# Editing a nanobody against a bacterial N-acetyltransferase

The target was a bacterial N-acetyltransferase of the GNAT family, possibly one domain of a longer protein. Its binding site combined helix, strand and loop residues.

Target sequence: METTIRQVKKEDVWEIRHKVMWADQPFDYIKLKDDDLGVHYGLFEGFTLISVISIFITNGECQFRKFATLQQEQGRGYGSKLLNYVIKEVQNNSVKKIWCNARKNKVSFYKKFGLIETNTSFIKDGKDYVIMEKYL

Starting nanobody sequence: EVQLVESGGGVVQPGGSLRLSCAASGSDFSRAVLAWYRQAPGKQRELVALINSDGDTESADSVKGRFTISRVNAKDTVYLQMNSLRPEDTALYYCYMAVRRGLTTVEYWGQGTLVTVSS

Modelled complex:
Amino acid sequence: METTIRQVKKEDVWEIRHKVMWADQPFDYIKLKDDDLGVHYGLFEGFTLISVISIFITNGECQFRKFATLQQEQGRGYGSKLLNYVIKEVQNNSVKKIWCNARKNKVSFYKKFGLIETNTSFIKDGKDYVIMEKYL
Amino acid sequence: EVQLVESGGGVVQPGGSLRLSCAASGSDFSRAVLAWYRQAPGKQRELVALINSDGDTESADSVKGRFTISRVNAKDTVYLQMNSLRPEDTALYYCYMAVRRGLTTVEYWGQGTLVTVSS
């Protein structure tokens, strides 16, 4: 199967966010009011959008948010492929650090990409988070 | 270079109304995210209201139902209509504009306009 990764419009990522993230994070996780400021990437298999991620770069630091893969397609390496693509993109654009608010049950996944846990953690909507970062 | 010039601040009695205006110079207004922030003495700067390029808005809980953000892209101007003002709304109000250029967000801040609510 041929996969492609490209920038997409903010509207294109909202459907997957709705399907994947709806139960965990209601209004904040479907649309971000500052999605206008994001660069949105999608991974496609043929014409089907499988996985999305949104990045927000300010002052040489990149936060990624709303990283989601269709539930029936998880565990097949699509998320890894997309995150690696984005890391390369931001490295090529003078970004010094990439970071996210990681769910604690996803820490081991992000470590595979070189992100490390910081000493900042918090609880939001009953879920445990830690900030993870990678210097580039 | 983008410049933001706020106006409309002043002294008003409780229950009164004010309308803040912020005129942007430069480009990119129609695709920008616009907002009003405020900072009261001894407090951190806080988001009051935000409006994106689609006209979708968000407001702080403390001002919902009383303050309305709007934008007129033909005038490069964002407004904050403040109704039912309370003494705790007293603050320096800042205009904020953010726009994506390439992969990066560029942020702009106004100088602030003072709103005082007192008897």

Residues are numbered sequentially along each chain, not by an antibody scheme. The binder's CDR2 loop faced a charged patch formed by target Lys10, Lys33 and Asp36, while CDR3 covered the hydrophobic target residues Leu37, Val39 and Ile57. Every structure and effect reported here was computed rather than measured. Each step was compared with the reference, the best design up to that point.

(1) L50D/D54L/L103I. Binder Leu50 grazed target Lys33, Asp54 formed a salt bridge with target Lys10, and Leu103 rested against target Val39, Ile57 and Asn93. There was reason to expect weaker binding, and the edits were dropped. Asp50 paired with target Lys33 and Ile103 kept the leucine's partners, but Leu54 lost the salt bridge. That loss was a plausible cause, although no edit was tested alone.

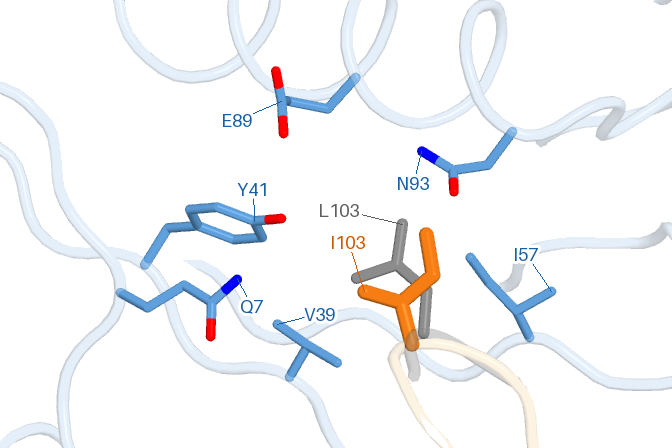
L103I is shown near target Val39, Ile57 and Asn93, with the old side chain gray, the new one orange and target residues blue. The close-ups each come from a single predicted structure, whose polar contacts are dashed; only those that persist from model to model count as bonds in the text.

(2) T104N. Binder Thr104 lay against target Ile57. The prediction was essentially unchanged binding, so the reference stood. Asn104 only brushed that residue, suggesting that close packing here mattered little.

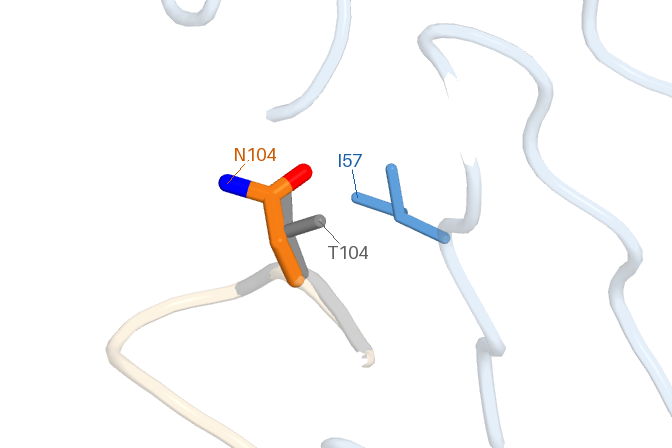
T104N is shown beside target Ile57.

(3) L103F. Binder Leu103 contacted target Val39, Ile57 and Asn93. The edit left modelled binding about as it was and was not kept. Phe103 retained target Ile57 and Asn93 but lost Val39, so the larger ring apparently offered no net advantage.

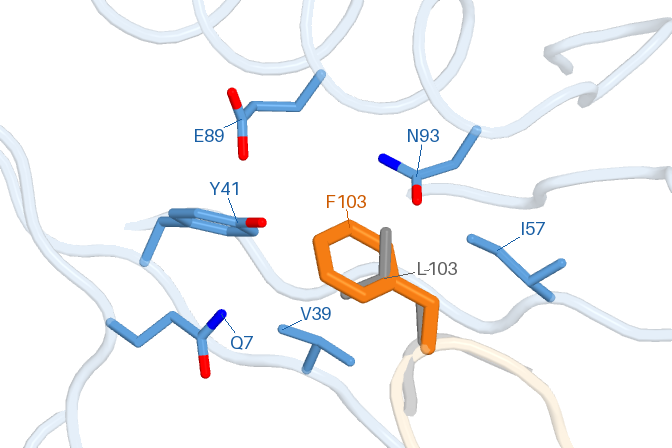
L103F is shown near target Val39, Ile57 and Asn93.

(4) R100P. Binder Arg100, in CDR3, lay along target Leu37, Gly38 and Val39 and hydrogen-bonded to the Gly38 backbone. Binding was expected to weaken, and arginine stayed. Pro100 made no consistent contact, and the nanobody shifted, losing the hydrogen bonds between its Ser53 and target Asp36. Proline's short, rigid ring probably could not replace the arginine as an anchor.

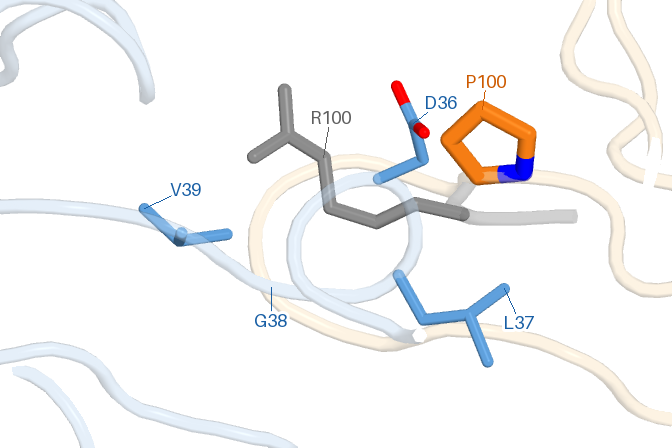
R100P is shown near target Leu37, Gly38 and Val39.

(5) S53A. Binder Ser53, in CDR2, hydrogen-bonded to target Asp36 through both backbone and side chain. The computed result was little change in binding, and the reference stood. Ala53 kept the backbone bond, so the hydroxyl seemed dispensable.

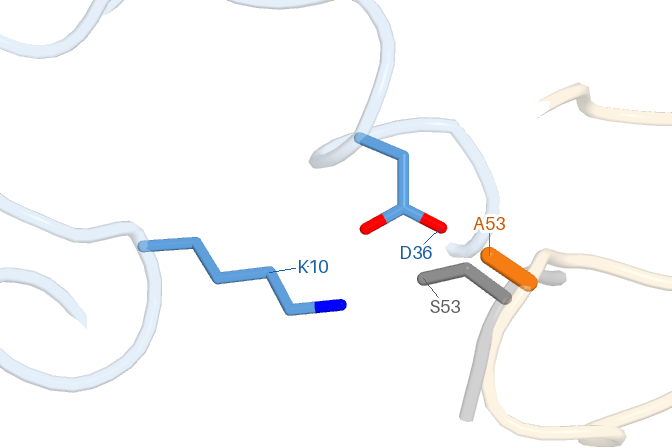
S53A is shown with target Lys10 and Asp36.

(6) N52D/L103I. Binder Asn52 hydrogen-bonded to the backbone of target Lys33, while Leu103 met target Val39, Ile57 and Asn93. The pair weakened predicted binding and was discarded. Ile103 preserved those contacts, but Asp52 lost the hydrogen bond and placed a negative charge near target Asp36. Repulsion was a reasonable explanation, though L103I, also present in step 1, could have contributed.

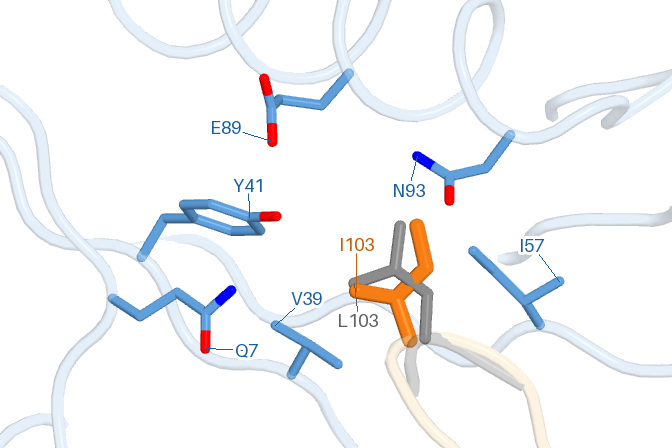
L103I is shown with target Val39, Ile57 and Asn93.

(7) T105V. Binder Thr105, in CDR3, touched target Leu37, hydrogen-bonded to its backbone, and shared a backbone-to-backbone hydrogen bond with target Ile57. Binding was expected to be neither stronger nor weaker, and threonine stayed. Val105 lost the bond to Leu37, kept the other contacts and added packing against target Ile57, which may have compensated.

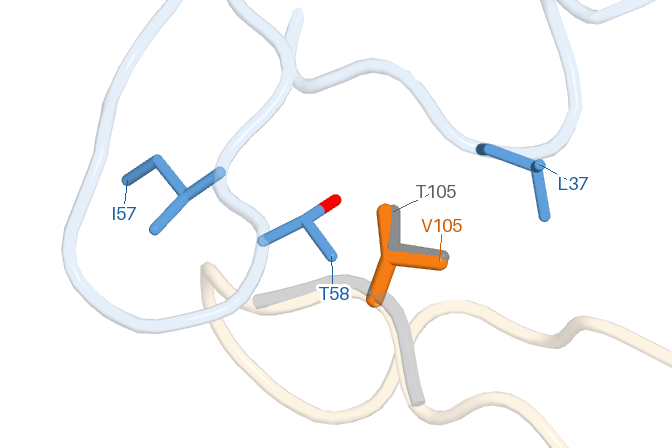
T105V is shown near target Leu37, Ile57 and Thr58.

(8) L103M/T105I. Binder Leu103 sat against target Val39, Ile57 and Asn93, and Thr105 linked target Leu37 and Ile57. The prediction was better binding, and this design became the reference. Met103 kept the same partners. Ile105 gave up the hydroxyl's hydrogen bond but held the backbone one and nestled against target Leu37, Phe56 and Ile57. Reaching Phe56, which valine had not done, may have helped, but the flexible methionine could also have mattered.

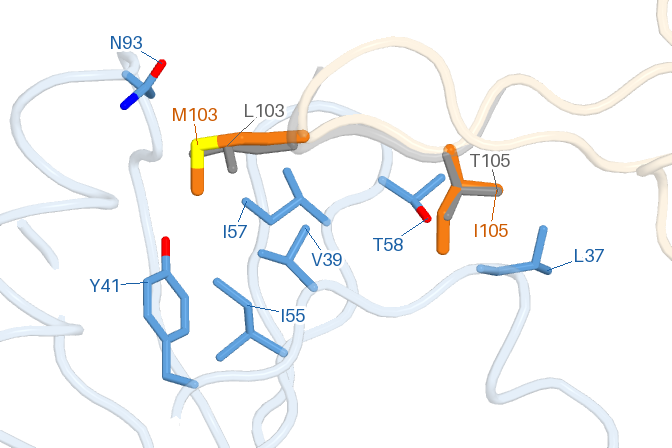
L103M/T105I is shown with target Leu37, Val39, Ile57 and Asn93.

(9) E58S/R100Y/I105F. Binder Glu58 grazed target Lys33, Arg100 spanned target Leu37 to Val39, and Ile105 met target Leu37, Phe56 and Ile57. These edits greatly weakened predicted binding and were dropped. The nanobody could not be placed reliably, leaving its contacts unknown. Crowding by the new rings was one possibility.

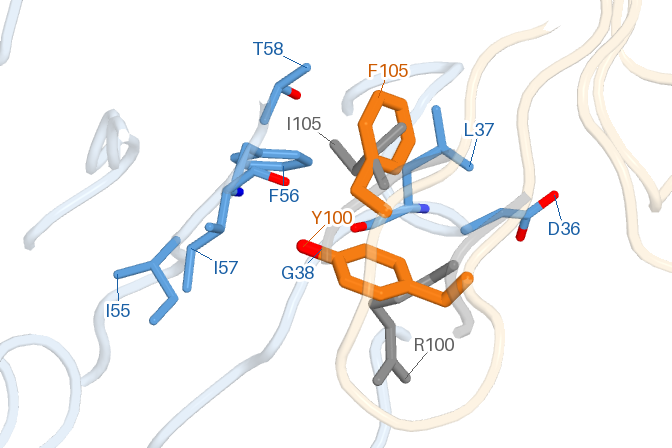
R100Y/I105F is laid onto the earlier design's pose, near target Leu37, Gly38, Phe56 and Ile57.

(10) R100Y. Binder Arg100 ran along target Leu37 to Val39 and bonded to the Gly38 backbone. There was reason to expect much weaker binding, so arginine stayed. No dependable binding geometry emerged. Together with the proline result, this suggested a need for arginine's long, flexible chain and hydrogen-bonding tip.

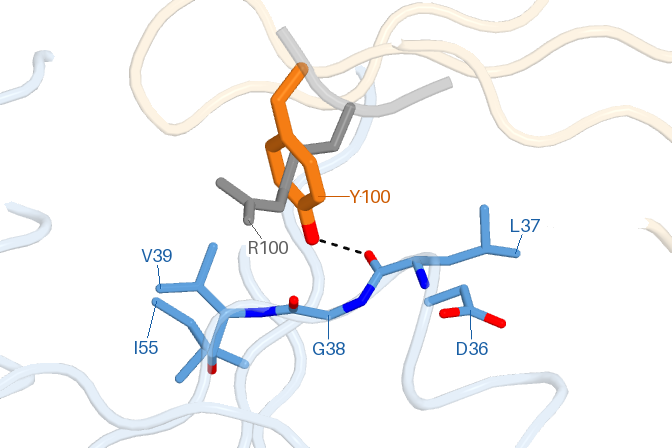
R100Y is shown near target Leu37, Gly38 and Val39.

(11) I105W. Binder Ile105 fitted against target Leu37, Phe56 and Ile57. The computed result was far worse binding, and the edit was rejected. The nanobody's position was again uncertain. Tryptophan was probably too bulky for a place that accepted the smaller, beta-branched threonine, valine and isoleucine.

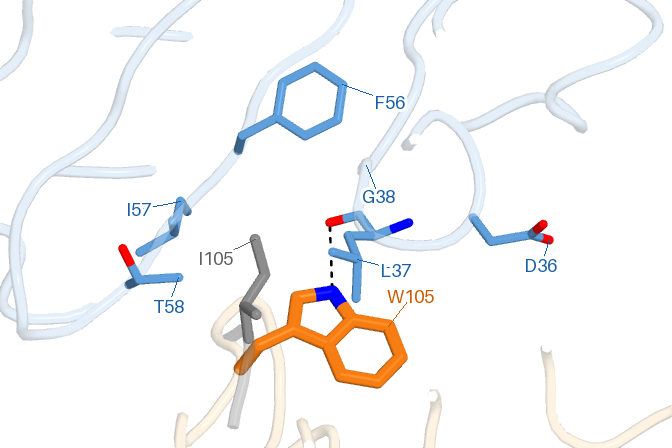
I105W is shown near target Leu37, Phe56 and Ile57.

(12) T104N. In the current reference, binder Thr104 only skimmed target Ile57. The edit left predicted binding much the same and was not adopted. Asn104 lightly touched target Ile57 and Asn93, consistent with a peripheral role.

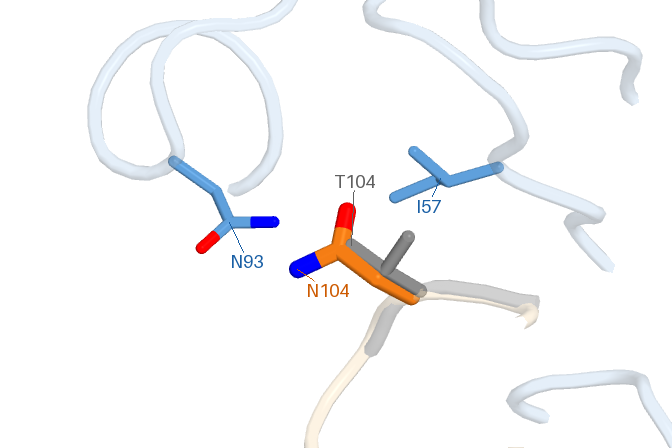
T104N is shown with target Ile57 and Asn93.

(13) N52G/D56Y/I105T. Binder Asn52 bonded to the backbone of target Lys33, Asp56 leaned on that lysine, and Ile105 contacted target Leu37, Phe56 and Ile57. Weaker binding was expected, and the reference stood. Binder Tyr56 still met the lysine, but Gly52 lost the hydrogen bond and Thr105 lost packing against target Phe56 and Ile57. Either loss could have contributed.

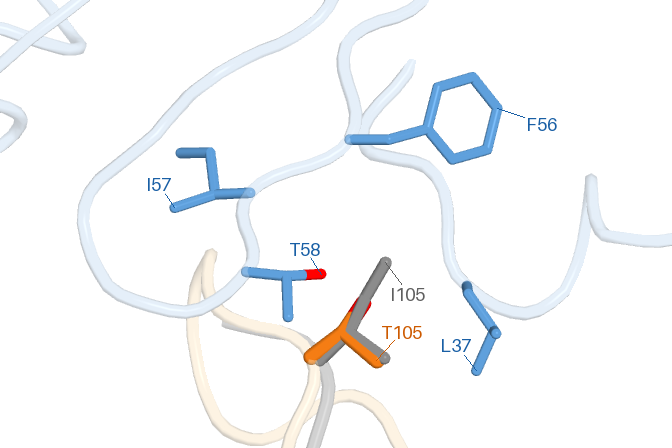
I105T is shown near target Leu37, Phe56 and Ile57.

(14) S53G/T57I/T104N. Binder Ser53 hydrogen-bonded to target Asp36, while binder Thr57 and Thr104 grazed target Lys33 and Ile57, respectively. The prediction was better binding, and all three edits entered the reference. Each new residue made only glancing contact with its predecessor's partner, so the contacts did not explain the gain. Because T104N alone had been neutral, the CDR2 edits or the combination seemed responsible.

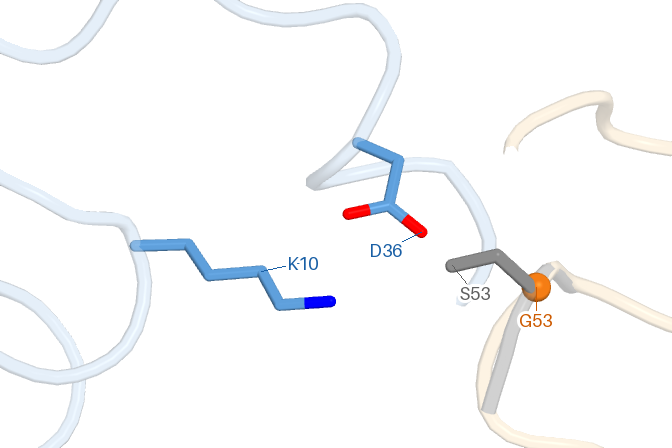
S53G is shown with target Lys10 and Asp36.

(15) A32S. Binder Ala32, in CDR1, had no persistent target contact. The edit left modelled binding about the same and was not kept. Ser32 likewise found no partner, which probably explained the result.

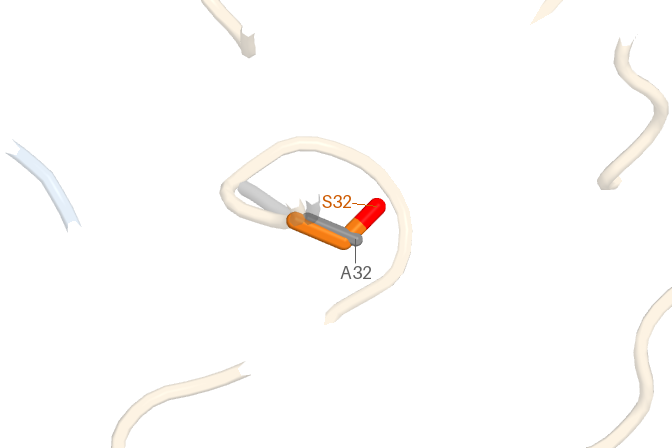
A32S is shown with no target residue close enough to be drawn.

(16) V33Y. Binder Val33, in CDR1, touched target Asp34 and Leu37. There was reason to expect stronger binding, and the edit was adopted. Tyr33 kept both contacts and reached target Lys33, while binder Glu107 gained contact with target Thr58. The broad ring probably covered more of the target loop than valine could.

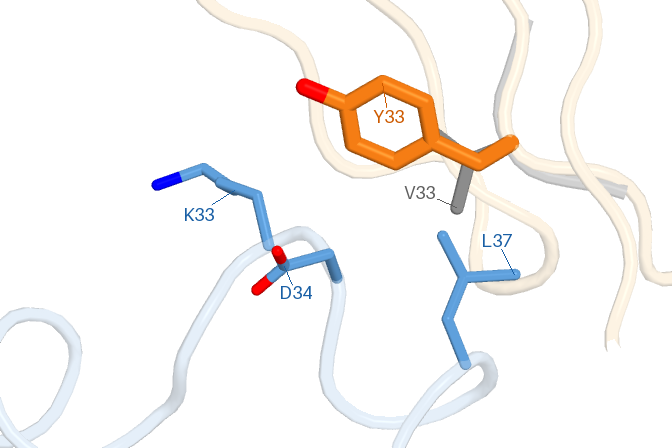
V33Y is shown with target Lys33, Asp34 and Leu37.

The best design carried V33Y/S53G/T57I/L103M/T104N/T105I. It had a confidently modelled interface and was predicted to bind far better than the starting nanobody.

Final sequence: EVQLVESGGGVVQPGGSLRLSCAASGSDFSRAYLAWYRQAPGKQRELVALINGDGDIESADSVKGRFTISRVNAKDTVYLQMNSLRPEDTALYYCYMAVRRGMNIVEYWGQGTLVTVSS

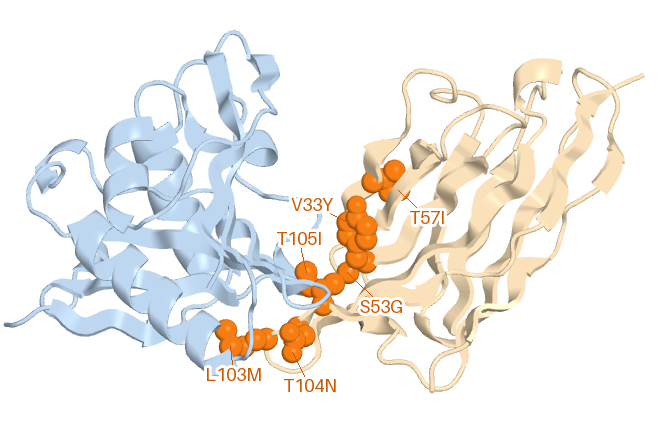
The final complex is shown with the target pale blue, the binder pale orange and side chains that differ from the start as orange spheres.

For this target, the predictions favored a CDR3 fitted closely to the hydrophobic patch. Binder position 100 was best served by arginine, bonded to the backbone of target Gly38. Position 105 suited a beta-branched side chain, with isoleucine reaching target Phe56 while keeping the backbone bond to target Ile57. Position 103 accepted several hydrophobic residues, with methionine in the best design, and position 104 tolerated threonine or asparagine.

At the charged patch, the predictions favored tyrosine at binder position 33 and did not require a hydroxyl at 53. On the less direct evidence of combined edits, they also favored retaining binder Asn52 for the target Lys33 backbone and binder Asp54 for target Lys10. They argued against proline or tyrosine at 100, tryptophan at 105 and, more tentatively, a negative charge at 52 beside target Asp36.